Antibody Fv variants against a mycobacterial OB domain

A proline in a surface loop of the target sits among the heavy-chain side chains of the starting antibody Fv, in a site rich in alanine and glycine. The target is a transport-associated OB type 2 domain-containing protein from an unclassified Mycobacterium, and the sequence may cover just one domain. Every complex described here is a computed model, and every outcome is a prediction drawn from such models, not a measurement.

Target: MVRPEAVTVTADPAGTAAVTSVSFLGAVSRVHIALPDGASVSAQMASSAARAFAPGDPVTVGIEPGGVLVTRP

Starting design: VH: EVQLQQSGPDLVKPGASVKISCKTSGYTFTFYTIHWVKQSHGKSLEWIGGIITRTGTTSYNQKFKDKATMTVDKSSSTGYMELRSLTSEDSAVYYCTRLIFAGDGIIKLDYWGQGTLVTVSS VL: DIQMTQTTSSLSASLGDRVTITCSASQGINNYLNWYQQKPDGTVKLLIYYSSRLQSGVPSRFSGSGSGTDYSLTISNLEPEDIATYYCQQYYDSPATFGGGTKLEIK

Computed backbone of the complex, before any changes:
């Protein structure tokens, strides 16, 4: 399981994943993403950065390189 | 009903530019992505690129990144694609189409414009 | 780029027939495949998405199947309005690419 802080999200009209919702948590927000195979992933970011995303947006998803997998539910 | 209405056919000279419009109706323009597709005579369909209408964020097929420029006008619910430095290789029918999230993480091109014929003549 | 191949470019069949149109990918595409119908007037409609899911408003005589590299569109009980060219399209990897099309004519 990949930690939300390690998940990167880029708006991409060619992306095969899509934003399903954005949860405001205060200074941070979670962008919830559906993958084409039915799996889900969440990306945690500053709430100011999360404003770039809305439900239905196509995206590409990545994992931060190096061993920085930080969990923060 | 959802409709994507494209501008009419264009006959243009080599080296010129053309701008194709795609006026949408029947849905909220900024909730969906517009994609553009080329169909050359006697050839298959080619994806040109897509634009997130809410933000203007674009992605282009590498083959077309120096040929096509996509923009939107939110106030008129209209997408545009400009083709520049036209040659005979650009003669084709061009389609706009709507990308939608189908649920279950599935993305599809559910509605298409009627196509715009561009003819580049010497 | 992933190549999509429809080896049959043209197909002739009778009203009421069942036909199958095939599409092969140059690598596995994990069911990230759509089927489109292009009528002679140029009108394009989505028929099948994610390999086998029927688009809303499309008659149930259309169905899709396949996995990995090999996919098919089946049309049962052909109707006159099924005269069209049928394209597969992968969206597994950018750029999205289309098959060359299969033109269906009804005798």
């Amino acid at each position: 399981m990949v930690r939300p802080e390690a998940v990167t999200v880029t708006a991409d009209p060619a992306g095969t994943a899509a934003v399903t919702s954005v949860s405001f948590l205060g200074a941070v927000s979670r962008v919830h993403i559906a993958l084409p195979d039915g799996a889900s992933v969440s990306a945690q970011m500053a709430s100011s950065a999360a404003r770039a995303f809305a439900p239905g947006d196509p995206v590409t998803v990545g994992i931060e390189p190096g061993g920085v997998l930080v969990t923060r539910p | 009903e959802v409709q994507l209405q494209q501008s009419g056919p264009d006959l243009v000279k080599p080296g010129a530019s053309v701008k194709i419009s795609c006026k949408t109706s029947g849905y909220t323009f900024t909730f969906y992505t517009i994609h553009w597709v080329k169909q050359s005579h006697g050839k298959s369909l080619e994806w040109i690129g897509g634009i997130i209408t809410r933000t203007g964020t674009t992605s282009y097929n590498q083959k077309f990144k120096d040929k096509a420029t996509m923009t939107v006008d939110k106030s008129s619910s209209t997408g545009y694609m400009e083709l520049r430095s036209l040659t005979s290789e650009d003669s084709a029918v061009y389609y706009c189409t709507r990308l939608i999230f189908a649920g279950d993480g599935i993305i599809k091109l559910d509605y298409w414009g009627q196509g715009t014929l561009v003819t580049v003549s010497s | 780029d992933i190549q999509m191949t429809q080896t049959t470019s043209s197909l002739s069949a009778s009203l009421g027939d069942r036909v199958t149109i095939t599409c092969s990918a140059s690598q596995g595409i994990n069911n990230y495949l759509n089927w489109y119908q292009q009528k002679p007037d140029g009108t394009v409609k989505l028929l099948i998405y994610y390999s086998s899911r029927l688009q809303s408003g499309v008659p149930s005589r259309f169905s899709g199947s396949g996995s990995g590299t090999d996919y098919s569109l089946t049309i049962s009980n052909l109707e006159p309005e099924d005269i069209a060219t049928y394209y597969c399209q992968q969206y597994y990897d950018s750029p999205a690419t289309f098959g060359g099309g299969t033109k269906l004519e009804i005798k």

Binder residues are marked HC (heavy chain) or LC (light chain), and unmarked residues belong to the target. Numbering is sequential along each chain and follows no antibody scheme.

At the start, HC H35, HC I52 and HC S59 surround the proline, P13. HC H35 hydrogen-bonds to its backbone, HC S59 hydrogen-bonds to D12, and HC W47 lies against A14. Farther out, HC R54 pairs with D57, HC F101 covers A18, T20 and A34, and LC Y32 rests on P36. Each variant is compared with the working design, the best one up to that point.

Replacing I with V at HC position 51 is predicted to destabilize the complex. This CDR-H2 isoleucine only grazes P13, yet with valine the model finds no reliable binding arrangement. So faint a contact does not explain the loss, though the isoleucine may help support its own loop. It stays.

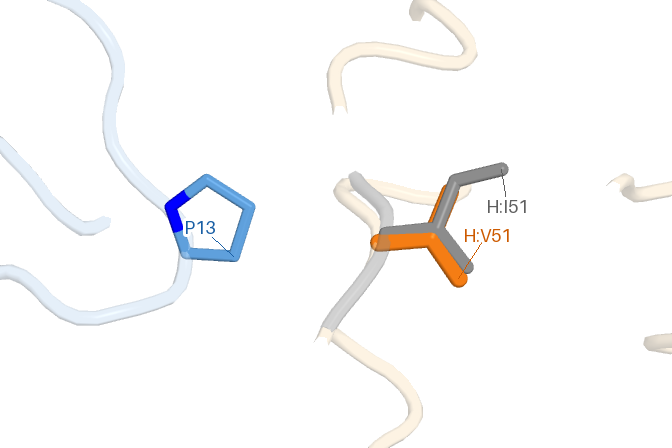
I to V at HC position 51 beside target P13, with the old side chain gray, the new one orange and the target blue. Each close-up shows one of several predicted models, with close polar atoms joined by dashes; the text counts only contacts that most of the models share.

With R to N at HC position 54, the modelled interface deteriorates sharply. The CDR-H2 arginine forms a salt bridge with D57, hydrogen-bonds to the A52 backbone and leans on A54, while the variant cannot be placed with confidence. Asparagine is neutral and probably too short to span these partners, so arginine is kept.

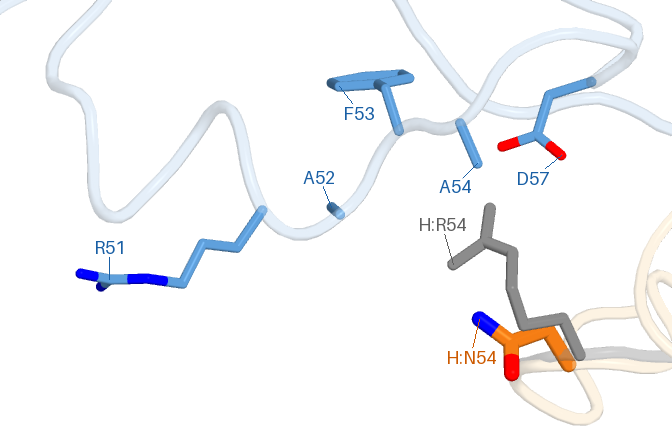
R to N at HC position 54, overlaid on the earlier design's pose, with target R51, A52, F53, A54 and D57.

G to L at HC position 50 is predicted to destabilize the complex severely. This CDR-H2 glycine lies just within reach of P13, and with leucine no dependable binding geometry emerges. A bulky side chain likely takes up room that the target loop needs, and the replacement is dropped.

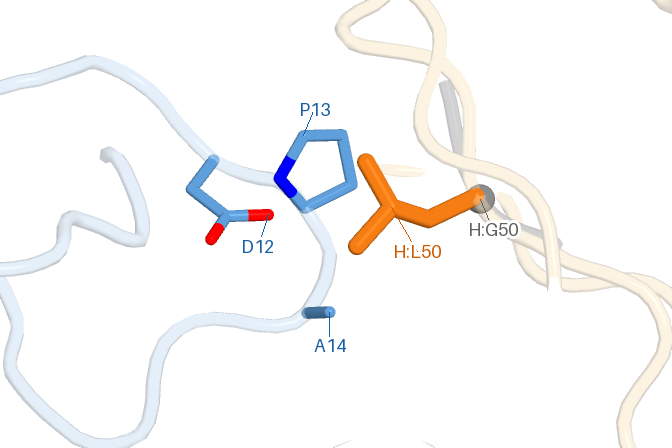
G to L at HC position 50, overlaid on the earlier design's pose, with target D12, P13 and A14.

G to N at HC position 50 also makes the modelled interface deteriorate greatly. The glancing contact with P13 again gives way to an uncertain placement. Since polar and hydrophobic side chains fare alike, the likely requirement is glycine's small size or its backbone freedom. Glycine remains.

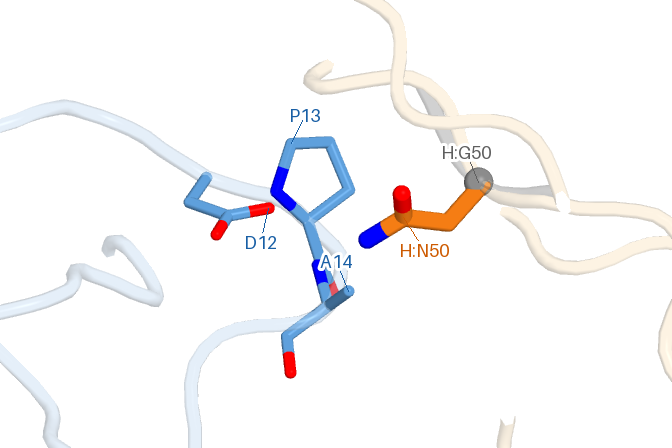
G to N at HC position 50, overlaid on the earlier design's pose, with target D12, P13 and A14.

I to F at HC position 107 is predicted to stabilize the complex. Isoleucine in this CDR-H3 position only brushes G15 and T16, whereas phenylalanine lies across T16, A17, A18 and P58. HC L99 also reaches P58, while HC H35 loses its packing against P13. A broad, flat ring plausibly suits a patch of such small side chains. HC F107 enters the working design.

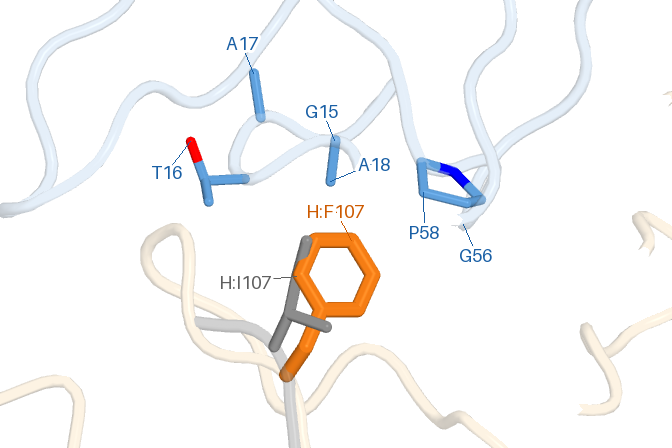
I to F at HC position 107, with target G15, T16, A17, A18, G56 and P58.

After G to H at HC position 105, the modelled interface deteriorates. The CDR-H3 glycine skims T16, A34, L35 and P36, and histidine settles against A34. That firmer contact does not account for the decline, which may reflect a loop shape that glycine adopts more easily. Glycine is retained.

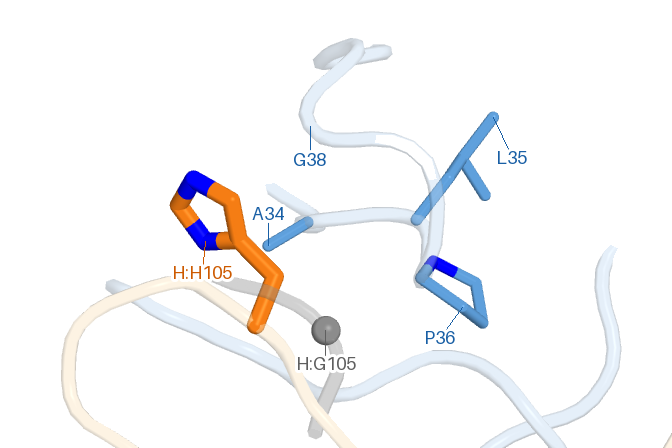
G to H at HC position 105, with target A34, L35, P36 and G38.

T to L at HC position 57 is predicted to destabilize the complex. Threonine, in CDR-H2, sits against A11, and leucine keeps that contact while adding P13. The contacts leave the loss unexplained, and show that touching more of the target need not help. Threonine stays.

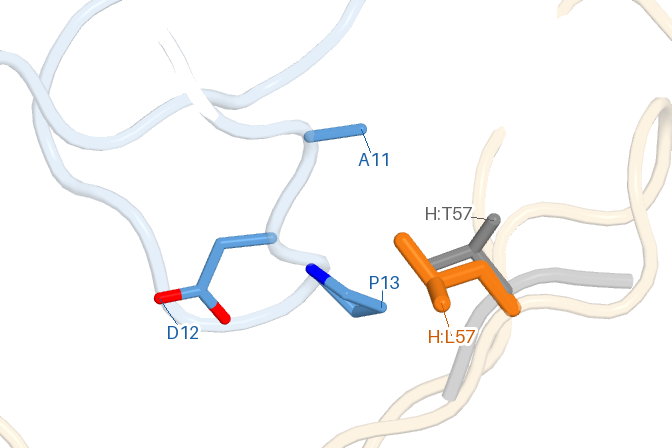
T to L at HC position 57, with target A11, D12 and P13.

With F to Y at HC position 107, the modelled interface deteriorates drastically. Phenylalanine covers T16, A17, A18 and P58, but the tyrosine variant has no trustworthy placement. The only addition is a hydroxyl, which may lack room or a hydrogen-bond partner on this largely nonpolar patch. The working design keeps phenylalanine.

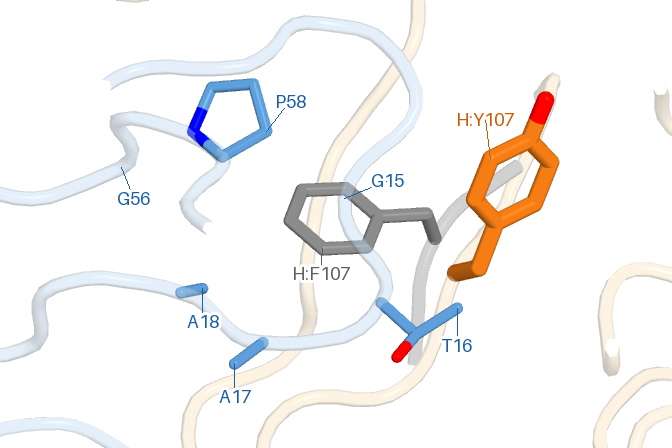
F to Y at HC position 107, with target G15, T16, A17, A18, G56 and P58.

S to T at LC position 94 leaves predicted stability about the same. Either residue in this CDR-L3 position makes only marginal contact with A14, so the extra methyl group seems to have little to do. It is not carried forward.

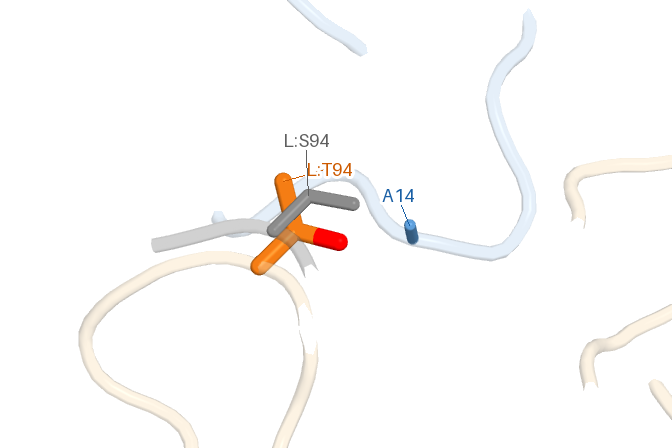
S to T at LC position 94, with target A14.

On replacing F with Y at HC position 101, the modelled interface improves. In the working design this CDR-H3 phenylalanine contacts A18, T20 and G56, while tyrosine retains only A18 and shows no hydrogen bond to the target. The contacts do not explain the gain, although a more polar ring might suit a partly exposed position. HC Y101 is adopted.

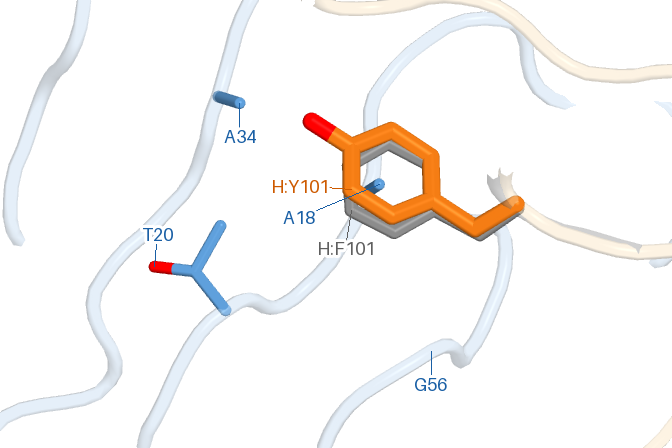
F to Y at HC position 101, with target A18, T20, A34 and G56.

Y to R at LC position 91 is predicted to stabilize the complex. The CDR-L3 tyrosine hardly reaches T16, whereas arginine hydrogen-bonds to the backbone of P13 and G15. HC H35 regains its packing against P13 and HC Y101 meets G56, while HC F107 lets go of T16. A loop of small residues tends to leave its carbonyl oxygens accessible, and arginine's long reach and donor groups probably exploit this. LC R91 joins the working design.

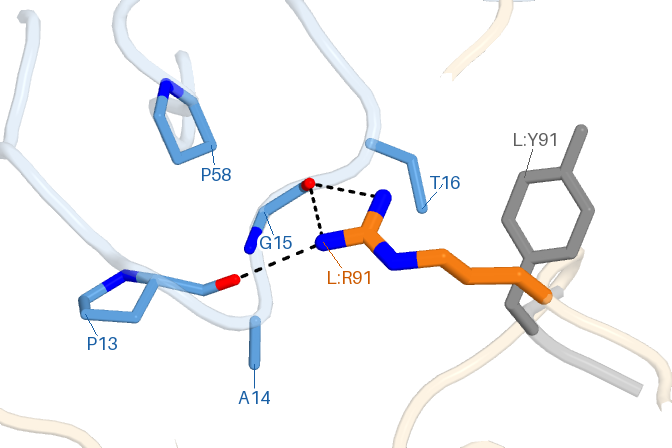
Y to R at LC position 91, with target P13, A14, G15, T16 and P58.

T to K at HC position 57 leaves the modelled interface essentially unchanged. Lysine rests against A11 as threonine does, and its charge finds no target partner. Because this long side chain is tolerated, size alone is unlikely to explain the earlier leucine result. Threonine is kept.

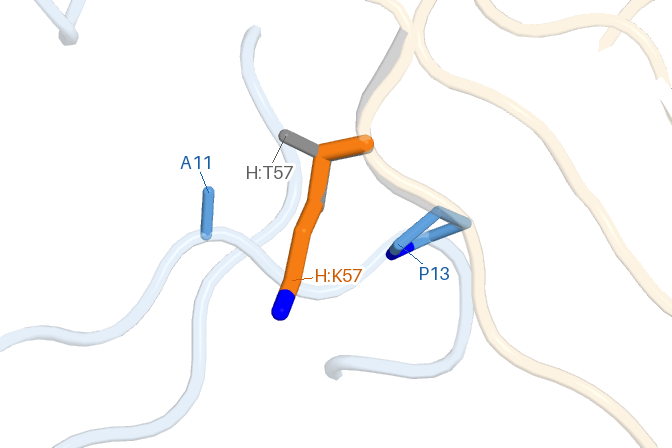
T to K at HC position 57, with target A11 and P13.

D to P at HC position 104 is predicted to have little effect on the complex. The CDR-H3 aspartate has no persistent contact with the target, while proline meets G38 and HC F107 recovers T16. In exchange, HC H35 loses its hydrogen bond to P13, HC L99 leaves P58, and LC Y32 loses its packing against P36. Gains and losses appear to cancel, and aspartate remains.

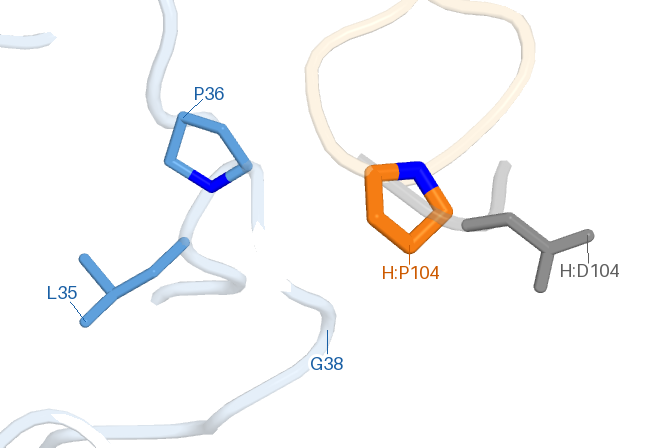
D to P at HC position 104, with target L35, P36 and G38.

With Y to L at HC position 101, the modelled interface holds about steady. Leucine keeps A18 but gives up G56. Elsewhere HC R54 picks up A54, and HC F107 trades A17 for T16. In this background, covering A18 seems to need neither a ring nor a hydroxyl. Tyrosine stays.

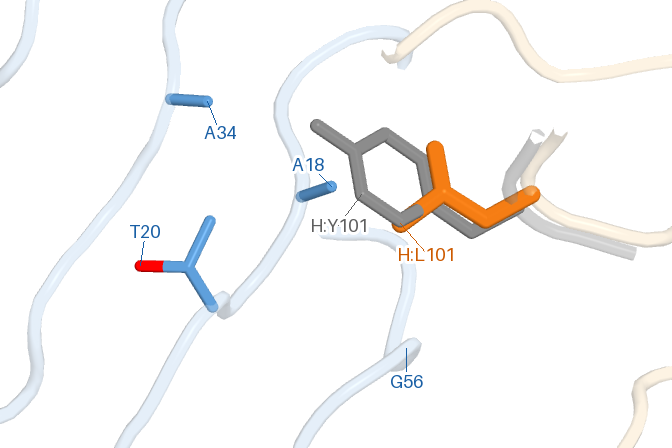
Y to L at HC position 101, with target A18, T20, A34 and G56.

T to N at HC position 58 makes no appreciable difference to predicted stability. Both residues sit in CDR-H2 at the fringe of P13, and exchanging one small polar group for another apparently matters little there. The replacement is set aside.

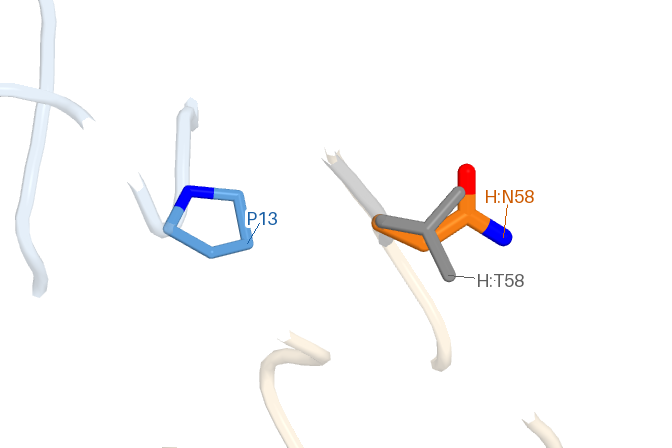
T to N at HC position 58, with target P13.

The best design overall carries I to F at HC position 107, F to Y at HC position 101 and Y to R at LC position 91. Its interface is modelled with confidence and improves greatly on that of the starting design.

Final design: VH: EVQLQQSGPDLVKPGASVKISCKTSGYTFTFYTIHWVKQSHGKSLEWIGGIITRTGTTSYNQKFKDKATMTVDKSSSTGYMELRSLTSEDSAVYYCTRLIYAGDGIFKLDYWGQGTLVTVSS VL: DIQMTQTTSSLSASLGDRVTITCSASQGINNYLNWYQQKPDGTVKLLIYYSSRLQSGVPSRFSGSGSGTDYSLTISNLEPEDIATYYCQQRYDSPATFGGGTKLEIK

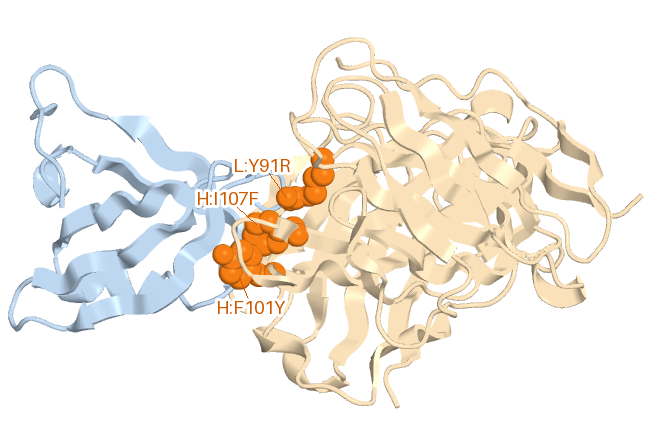
The whole final complex, with the target pale blue, the binder pale orange and the side chains that differ from the start as orange spheres.

The predictions favor a binder that cradles the P13 loop and hydrogen-bonds to its backbone. HC H35 and LC R91 supply those bonds, HC S59 engages D12, and HC T33, HC W47, HC I52 and HC T57 enclose A11, P13 and A14. Beside the loop, they favor phenylalanine at HC 107 over A17, A18 and P58, with HC L99 alongside and tyrosine or leucine at HC 101 on A18. At the edges, they favor a long, positive arginine at HC 54 for D57 and the A52 backbone, while LC Y32 lies against P36 and hydrogen-bonds to its backbone.

The models argue most strongly against filling the space at HC G50, exchanging HC R54 for a short neutral residue, or adding a hydroxyl to HC F107. They also disfavor valine at HC 51, leucine at HC 57 and histidine at HC 105, even though the latter two add packing against the target.